# Side-chain swaps in a minibinder against thiamine phosphate synthase

Our target is thiamine phosphate synthase from Phascolarctobacterium succinatutens.

Target sequence: MSELPLIAVTDSATCPRPLAEQIELLAKLTELRPQAIILRAKSLNKAAYRKLALQAQQSCKAAVIPLILHSDWQLASELGIKKLHLPLALLRQLPTCERAHFTWLSTSVHSVEEAIEAQALGATVLIAGH

Starting binder sequence: MSIEERLEKVREIAEKIAKPIARYLRSDEDLYDSYVVYDMDDGSIHVYDPEGNLLFFLAVPIEQ

This is the structural model for those sequences.
């Protein structure tokens, strides 16, 4: 049985399943249950991403899986979500005052150099990227 | 542990768990016919539907 801490990352731009069904399925993976879900939807404008985030928040609450927003730190603050994932480029832009709002601040890194930079910028979790 | 060692460890973990995850997910009624493919270069586990669409992927964080 695996005890590895796994993070699920959605891809709503290509996934044919409704997000709620995705989250319910992830909750059923008892031995491989992800410790959190990053809501990634790169092709959505802010209004569409907000709508998806509200749906994800409801589904993650029902499934008892923490939700991590992707990129939109203003929305995360508005929704009271303290977990955020930023691509490194956006992490470099995150204002210091906004950084204090998050208990989880993750980024994807592709090298030791990027990992060192991410830690210096305040990332609390590093994810190996492509 | 150095950052480089942590990144390599994530790759090793992804390689080791891909087949067990695929067996587990294929027994799940909601994911039958789905496929689990790992990416050796980024250490993530990709889950696809039978038509090749990425449903989601799983990552192992490198803790600070």
């Amino acid at each position: 049985m695996s005890e590895l801490p796994l993070i699920a990352v959605t891809d709503s731009a290509t996934c044919p399943r409704p997000l709620a069904e995705q989250i319910e399925l992830l909750a059923k993976l008892t031995e491989l249950r992800p410790q959190a879900i990053i809501l990634r939807a790169k092709s959505l404008n802010k209004a569409a991403y907000r709508k998806l985030a509200l749906q994800a928040q409801q589904s993650c609450k029902a499934a008892v899986i923490p939700l991590i927003l992707h990129s939109d730190w203003q929305l995360a603050s508005e929704l009271g979500i303290k977990k955020l994932h930023l691509p490194l480029a956006l992490l470099r832009q995150l204002p210091t005052c906004e950084r204090a709002h998050f208990t989880w601040l993750s980024t994807s890194v592709h090298s030791v150099e990027e990992a060192i930079e991410a830690q210096a910028l305040g990332a609390t979790v590093l994810i190996a990227g492509h | 542990m150095s950052i480089e060692e942590r990144l390599e460890k994530v790759r090793e973990i992804a390689e080791k768990i891909a087949k067990p995850i695929a067996r587990y997910l294929r027994s799940d009624e909601d994911l039958y016919d789905s496929y689990v493919v790992y990416d050796m270069d980024d250490g993530s586990i990709h889950v696809y539907d039978p038509e090749g669409n990425l449903l989601f992927f799983l990552a192992v964080p490198i803790e600070q």

Nothing here is measured; every structure and every outcome is a computed prediction.

1. We begin with three swaps in the binder: E4→N, D42→E and F56→Y. Per the model, binding moves downward relative to the starting design, which remains the current lead. Originally, binder E4 has no stable partner, D42 rests against target G129 and H130, and F56 meets target L26. Afterward, the binder cannot be placed reliably. A new hydroxyl beside a hydrophobic leucine may be unwelcome, but we cannot separate the three effects.

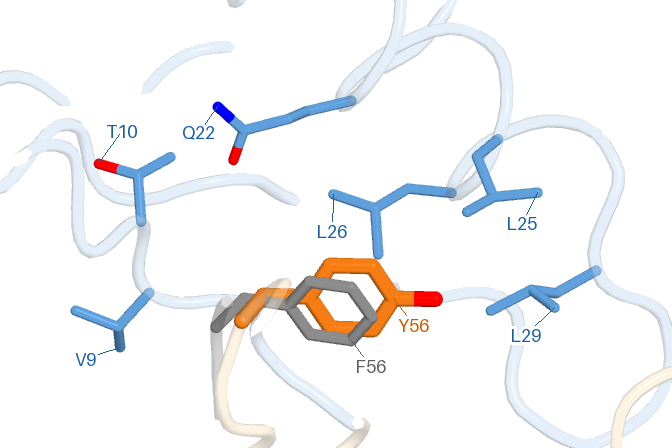
Binder F56→Y near target L25, L26 and L29, with the old side chain gray, the new one orange and target residues blue. In every panel, a dashed line is a polar contact in that particular model; the text follows the consensus of the predictions, so the two can differ.

2. With F57→P, the predicted affinity of the binder for the target falls. F57, in the binder's third strand, touches target V9, and their backbones share a hydrogen bond. Proline has no backbone NH to donate and fits poorly within a strand, so disrupted pairing is a likely reason why this design has no convincing placement.

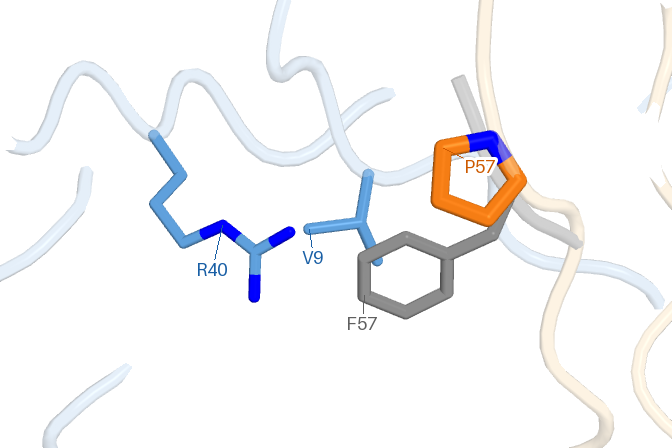
Binder F57→P with target V9 and R40.

3. In this model, E63→K appears to leave the binder better at binding the target. Near the end of the same strand, the glutamate has no lasting contact. The lysine lies against target Q119 and L126 and forms a backbone hydrogen bond with L126, although binder Q64 lets go of target Q119 and T124. Binder M1 and K9 also reach target L4. The benefit may come from strand pairing and lysine's long hydrocarbon stem, since no salt bridge appears. We carry K63 forward.

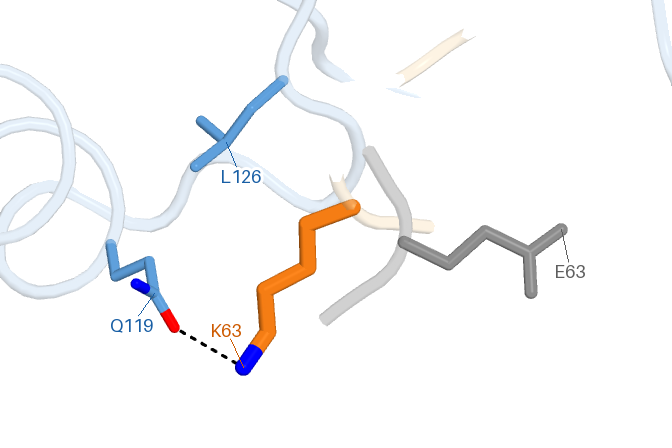
Binder E63→K with target Q119 and L126.

4. Per the model, binding after D30→E drops below that of the current lead. Neither acid at this binder loop position holds a contact with the target. Elsewhere, binder I17 loses target E31, and binder L58 loses target L32. The contacts do not explain how one extra methylene has that effect.

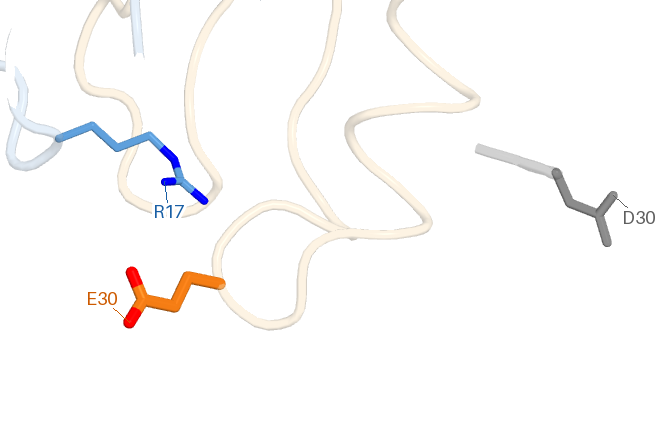
Binder D30→E near target R17, with the old binder laid onto the new pose.

5. With I17→Y, in the binder's first helix, predicted affinity rises. The isoleucine touches target E31 and L32; the tyrosine keeps L32, reaches target L6 and hydrogen-bonds to target E3. A ring with a polar tip seems well suited to leucines bordered by an acid. The binder also shifts: its E4, L7 and V10 meet target V112, S111 and A128, respectively, while its M1 and K9 leave target L4 and its I13 leaves target L6. This becomes the current lead.

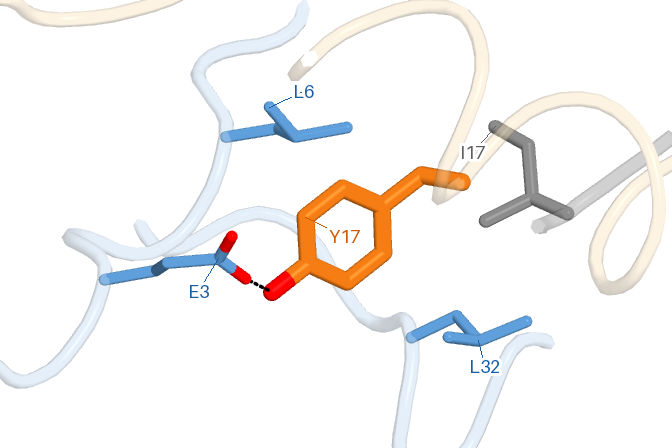
Binder I17→Y with target E3, L6 and L32, the old binder superimposed on the new pose.

6. In this model, I3→L, L7→Y and L55→Q together appear to weaken binding. On the helix, binder L3 adds target V112 and I116 to the existing A115 contact, while Y7 gives up target V112 and hydrogen-bonds to the backbone of target S111. On the strand, Q55 keeps target C15, loses R17 and pairs its backbone with D11. The new bonds apparently do not repay the losses, which include binder Y24's hold on target K28.

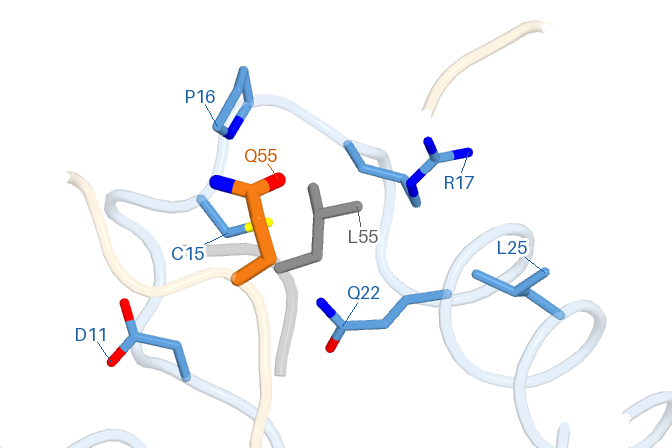
Binder L55→Q with target D11, C15 and R17.

7. Now take L55→Q alone. Modelled binding moves downward from the current lead. The glutamine stays against target C15 but loses R17, and a hydrogen bond involving its backbone forms with target Q22. Binder Y24 again parts from target K28, and binder L25 from target L25. Leucine's nonpolar surface probably sits better along this target loop than an amide does.

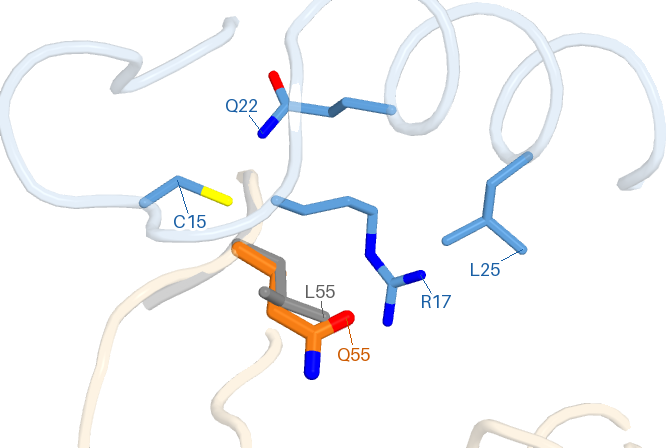
Binder L55→Q with target C15, R17 and Q22.

8. With R6→K, the computed affinity falls. The arginine, on the binder's first helix, only grazes target S2 and L4, and the lysine has no steady partner. The binder shifts, its Y17 trading target L6 for L4 and P5, and its L7 leaving target S111. Because the charge is conserved, the cost may lie in that rearrangement.

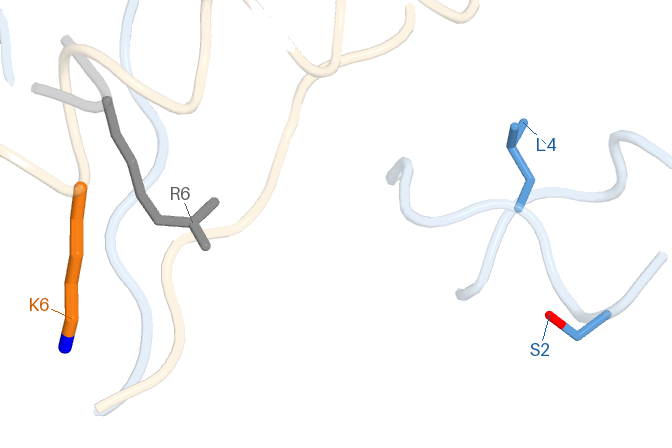
Binder R6→K with target S2 and L4.

9. In this model, Y24→M, N53→D and L58→H appear to leave the binder far worse at binding. In the current lead, Y24 lies against target K28 and L29 and hydrogen-bonds to the K28 backbone, N53 touches target P16, and L58 sits among target L6, A8 and P34. The variant has no trustworthy pose. Removing the tyrosine hydroxyl, adding a charge and putting a polar ring in a hydrophobic patch could each contribute.

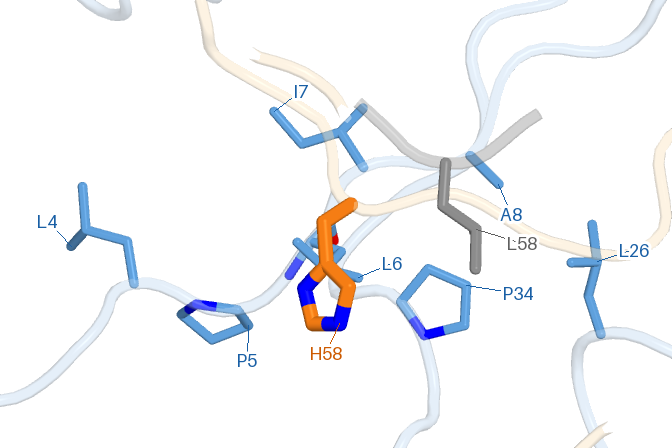
Binder L58→H near target L6, A8 and P34, with the variant laid onto the earlier design's pose.

10. Per the model, binding after F57→S, L58→F and V60→L moves sharply downward. All three lie in the binder's third strand. Beforehand, F57 contacts target V9 and R40, L58 occupies the hydrophobic patch, and the backbones of F57 and V60 pair with target V9 and A128, respectively. Afterward, no dependable complex emerges. The swaps may disturb how the strand seats, though this design cannot tell us which matters most.

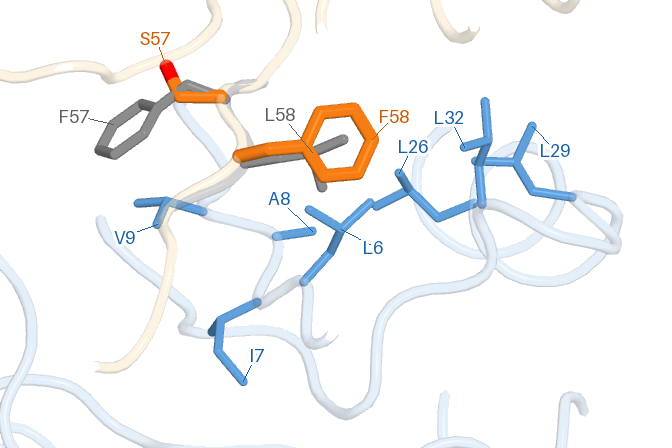
Binder L58→F and F57→S with target L6, A8 and V9.

11. With L58→F by itself, predicted affinity falls steeply. Where leucine meets target L6, A8 and P34, we now have a larger, stiffer side chain, and the model cannot settle on a bound arrangement. Keeping the position hydrophobic is evidently not enough in this sequence, but we have no new contacts to show why.

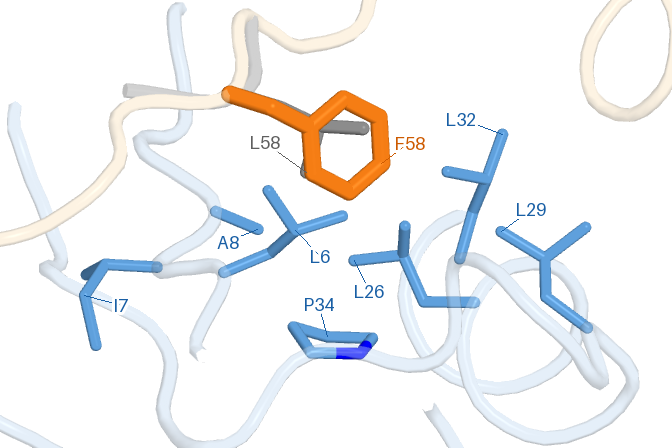
Binder L58→F with target L6, A8, L26 and P34.

12. In this model, I3→L alone appears to make binding much weaker. The isoleucine touches target A115, whereas the leucine finds no lasting contact. The binder moves, and its E4, L7 and V10 lose target V112, S111 and A128. Side-chain branching may help seat this end of the helix, but context matters too, since the same leucine does reach the target in design 6.

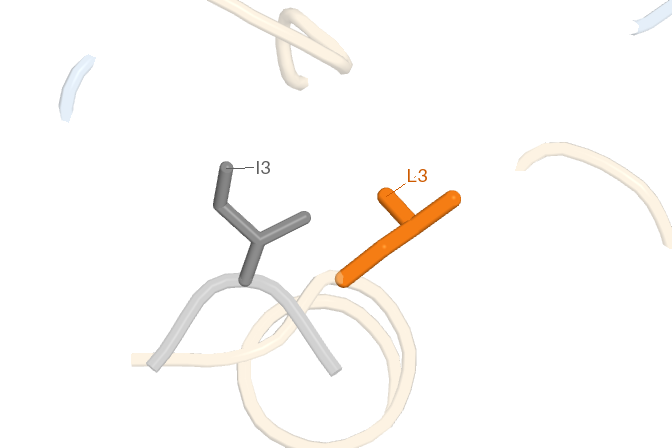
Binder I3→L, with the old binder laid onto the new pose and no target residue near enough to draw.

13. Per the model, D42→T sends binding far below the current lead. In this binder loop, aspartate touches target H130; threonine keeps that contact and adds A128, while binder D39 gains a hydrogen bond to H130. Yet the pose shifts, and binder E4, L7 and V10 lose the same partners as in the previous design. The local gains seem to come at the helix's expense.

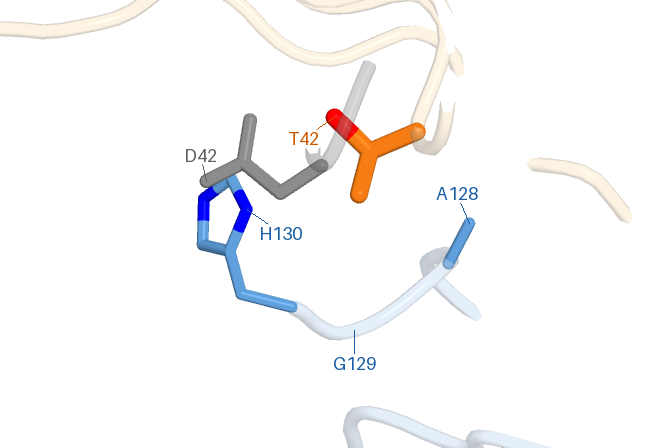
Binder D42→T with target A128, G129 and H130.

14. With P20→R, D42→T and L58→F together, predicted affinity rises. Binder P20 only brushes target L32, whereas R20 forms a salt bridge with target E31. Binder position 42 moves from target H130 to G129. F58 keeps target L6 and A8, loses P34, and reaches L4, L26 and L32, hydrophobic surroundings that suit its ring. As the pose shifts, binder Y17 gains target L4 and P5, and binder Y24 trades target K28 for L32. Remember that T42 and F58 each fare very badly alone. Replacing a helix proline with a salt-bridging arginine may allow a pose that accommodates them, but R20 is not tested separately. All three enter the current lead.

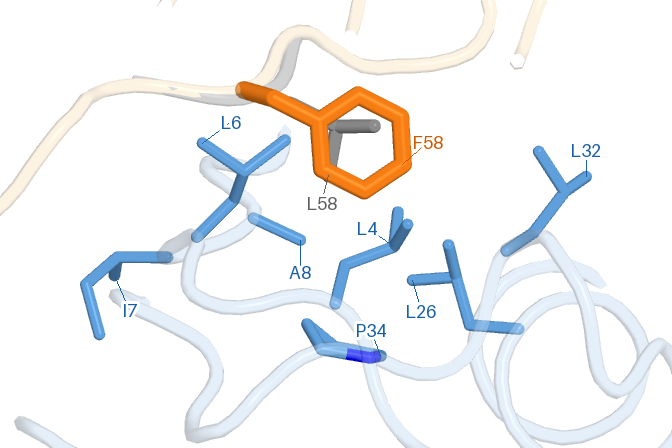
Binder L58→F with target L4, L6, A8, L26 and L32.

15. In this model, E4→D, L31→F and Q64→N appear to leave binding about where it was. Binder D4 still touches target V112, and the loop residue F31 adds target L32 to L25 and L29. At the binder's end, the shorter N64 keeps the backbone pairing with target T124 but loses the hydrogen bond to Q119. Gains and losses may cancel, and the current lead stands.

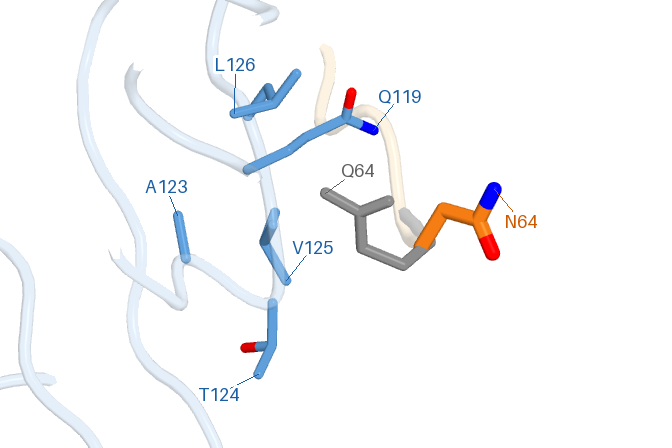
Binder Q64→N with target Q119 and T124.

16. Modelled binding after R6→F, D28→E and F58→E moves far downward. In the current lead, R6 has no stable partner and D28 only skims target L29, while F58 is nestled among the target's leucines. The new design cannot be placed with confidence. Burying a carboxylate there is the likeliest problem, although the swap is not isolated.

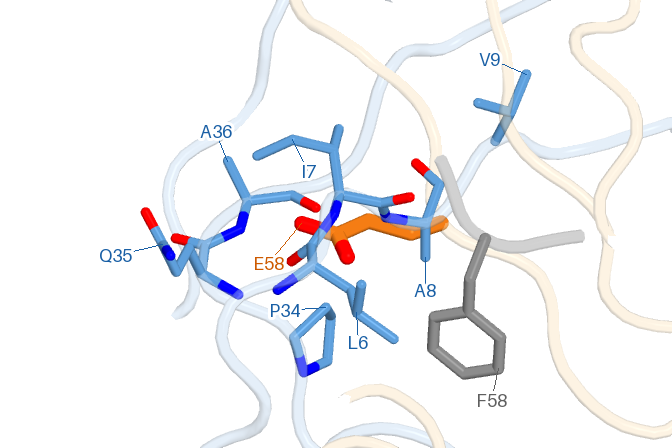
Binder F58→E near target L6, A8 and P34, with the variant laid onto the earlier design's pose.

17. With L7→Y alone, the expected affinity falls. The leucine rests on target V112; the tyrosine instead contacts target H110 and S111 and hydrogen-bonds to their backbones. Meanwhile, binder K63 loses target Q35 and W104, and binder Q64 loses its hydrogen bond to target Q119. As in design 6, new polar bonds here seem not to make up for what is displaced.

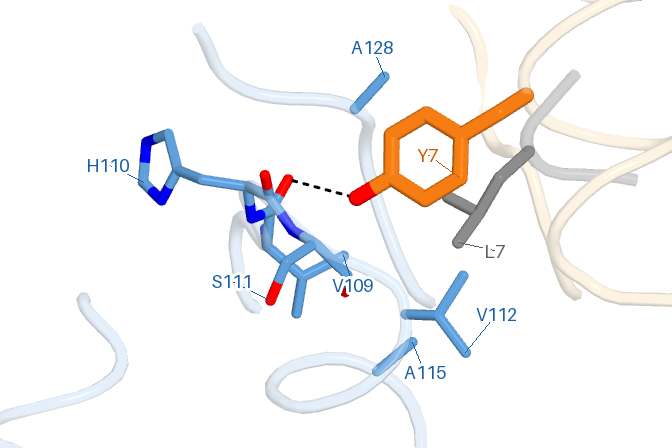
Binder L7→Y with target H110, S111 and V112.

18. In this model, F58→V appears to leave the binder much worse at binding. Valine is hydrophobic and comfortable in a strand, but it reaches only target A8, giving up L4, L6, L26 and L32. This single swap suggests that the current lead needs a side chain large enough to span the patch.

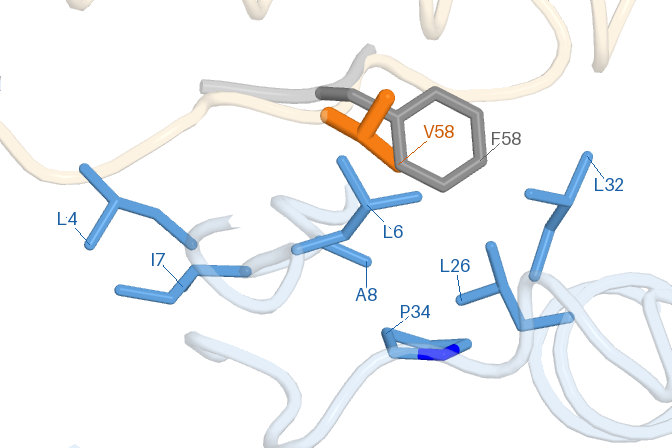
Binder F58→V with target L4, L6, A8, L26 and L32.

19. Per the model, binding after F56→L moves neither clearly up nor down. This strand position keeps target L26 and adds L25, while binder Y17 loses target L4 and L6, and binder L31 loses target L25. A nonpolar side chain seems sufficient here, with or without a ring. The current lead keeps F56.

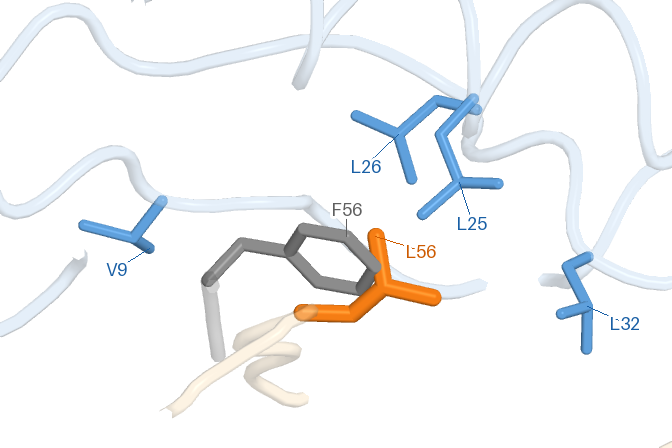
Binder F56→L with target L25 and L26.

The best design overall is number 14, which carries I17→Y, P20→R, D42→T, L58→F and E63→K. It is predicted to bind far better than the start, with moderate confidence in the modelled interface.

Final binder sequence: MSIEERLEKVREIAEKYAKRIARYLRSDEDLYDSYVVYDMDTGSIHVYDPEGNLLFFFAVPIKQ

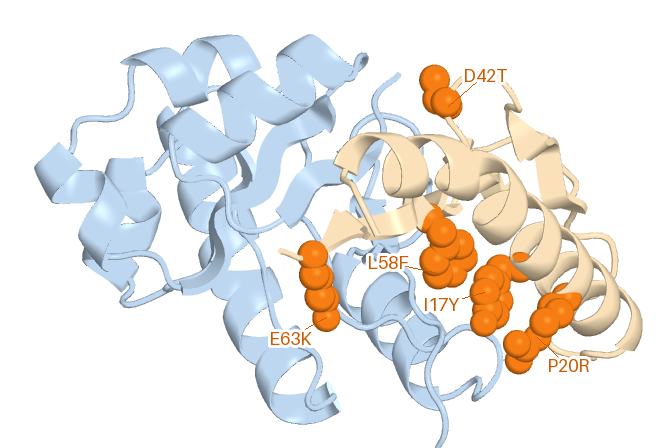
The whole final complex, with the target pale blue, the binder pale orange and side chains that differ from the start as orange spheres.

So what does this target want? The predictions favor a binder strand whose backbone pairs with two stretches of the target: binder F57 and A59 with target V9 and I7, and binder I62 and Q64 with target L126 and T124. Along that strand, they favor leucine at 55, phenylalanine or leucine at 56, and lysine at 63. Position 58 needs a substantial hydrophobic side chain facing target L6 and A8, with phenylalanine favored only in the company of binder R20 and T42.

On the binder's helix, the predictions favor keeping I3 and R6, leucine at 7 against target V112, tyrosine at 17 against target L4, P5 and L6, and, within that same combination, arginine at 20 opposite target E31. Binder I21, Y24 and L31 cover neighboring target leucines.

They argue against proline at binder position 57, glutamine at 55, and a small or, less certainly, polar side chain at 58. They also discourage gaining a local hydrogen bond at the cost of contacts elsewhere. Even a conservative swap can move the whole binder, so each is best judged together with the rest of the sequence.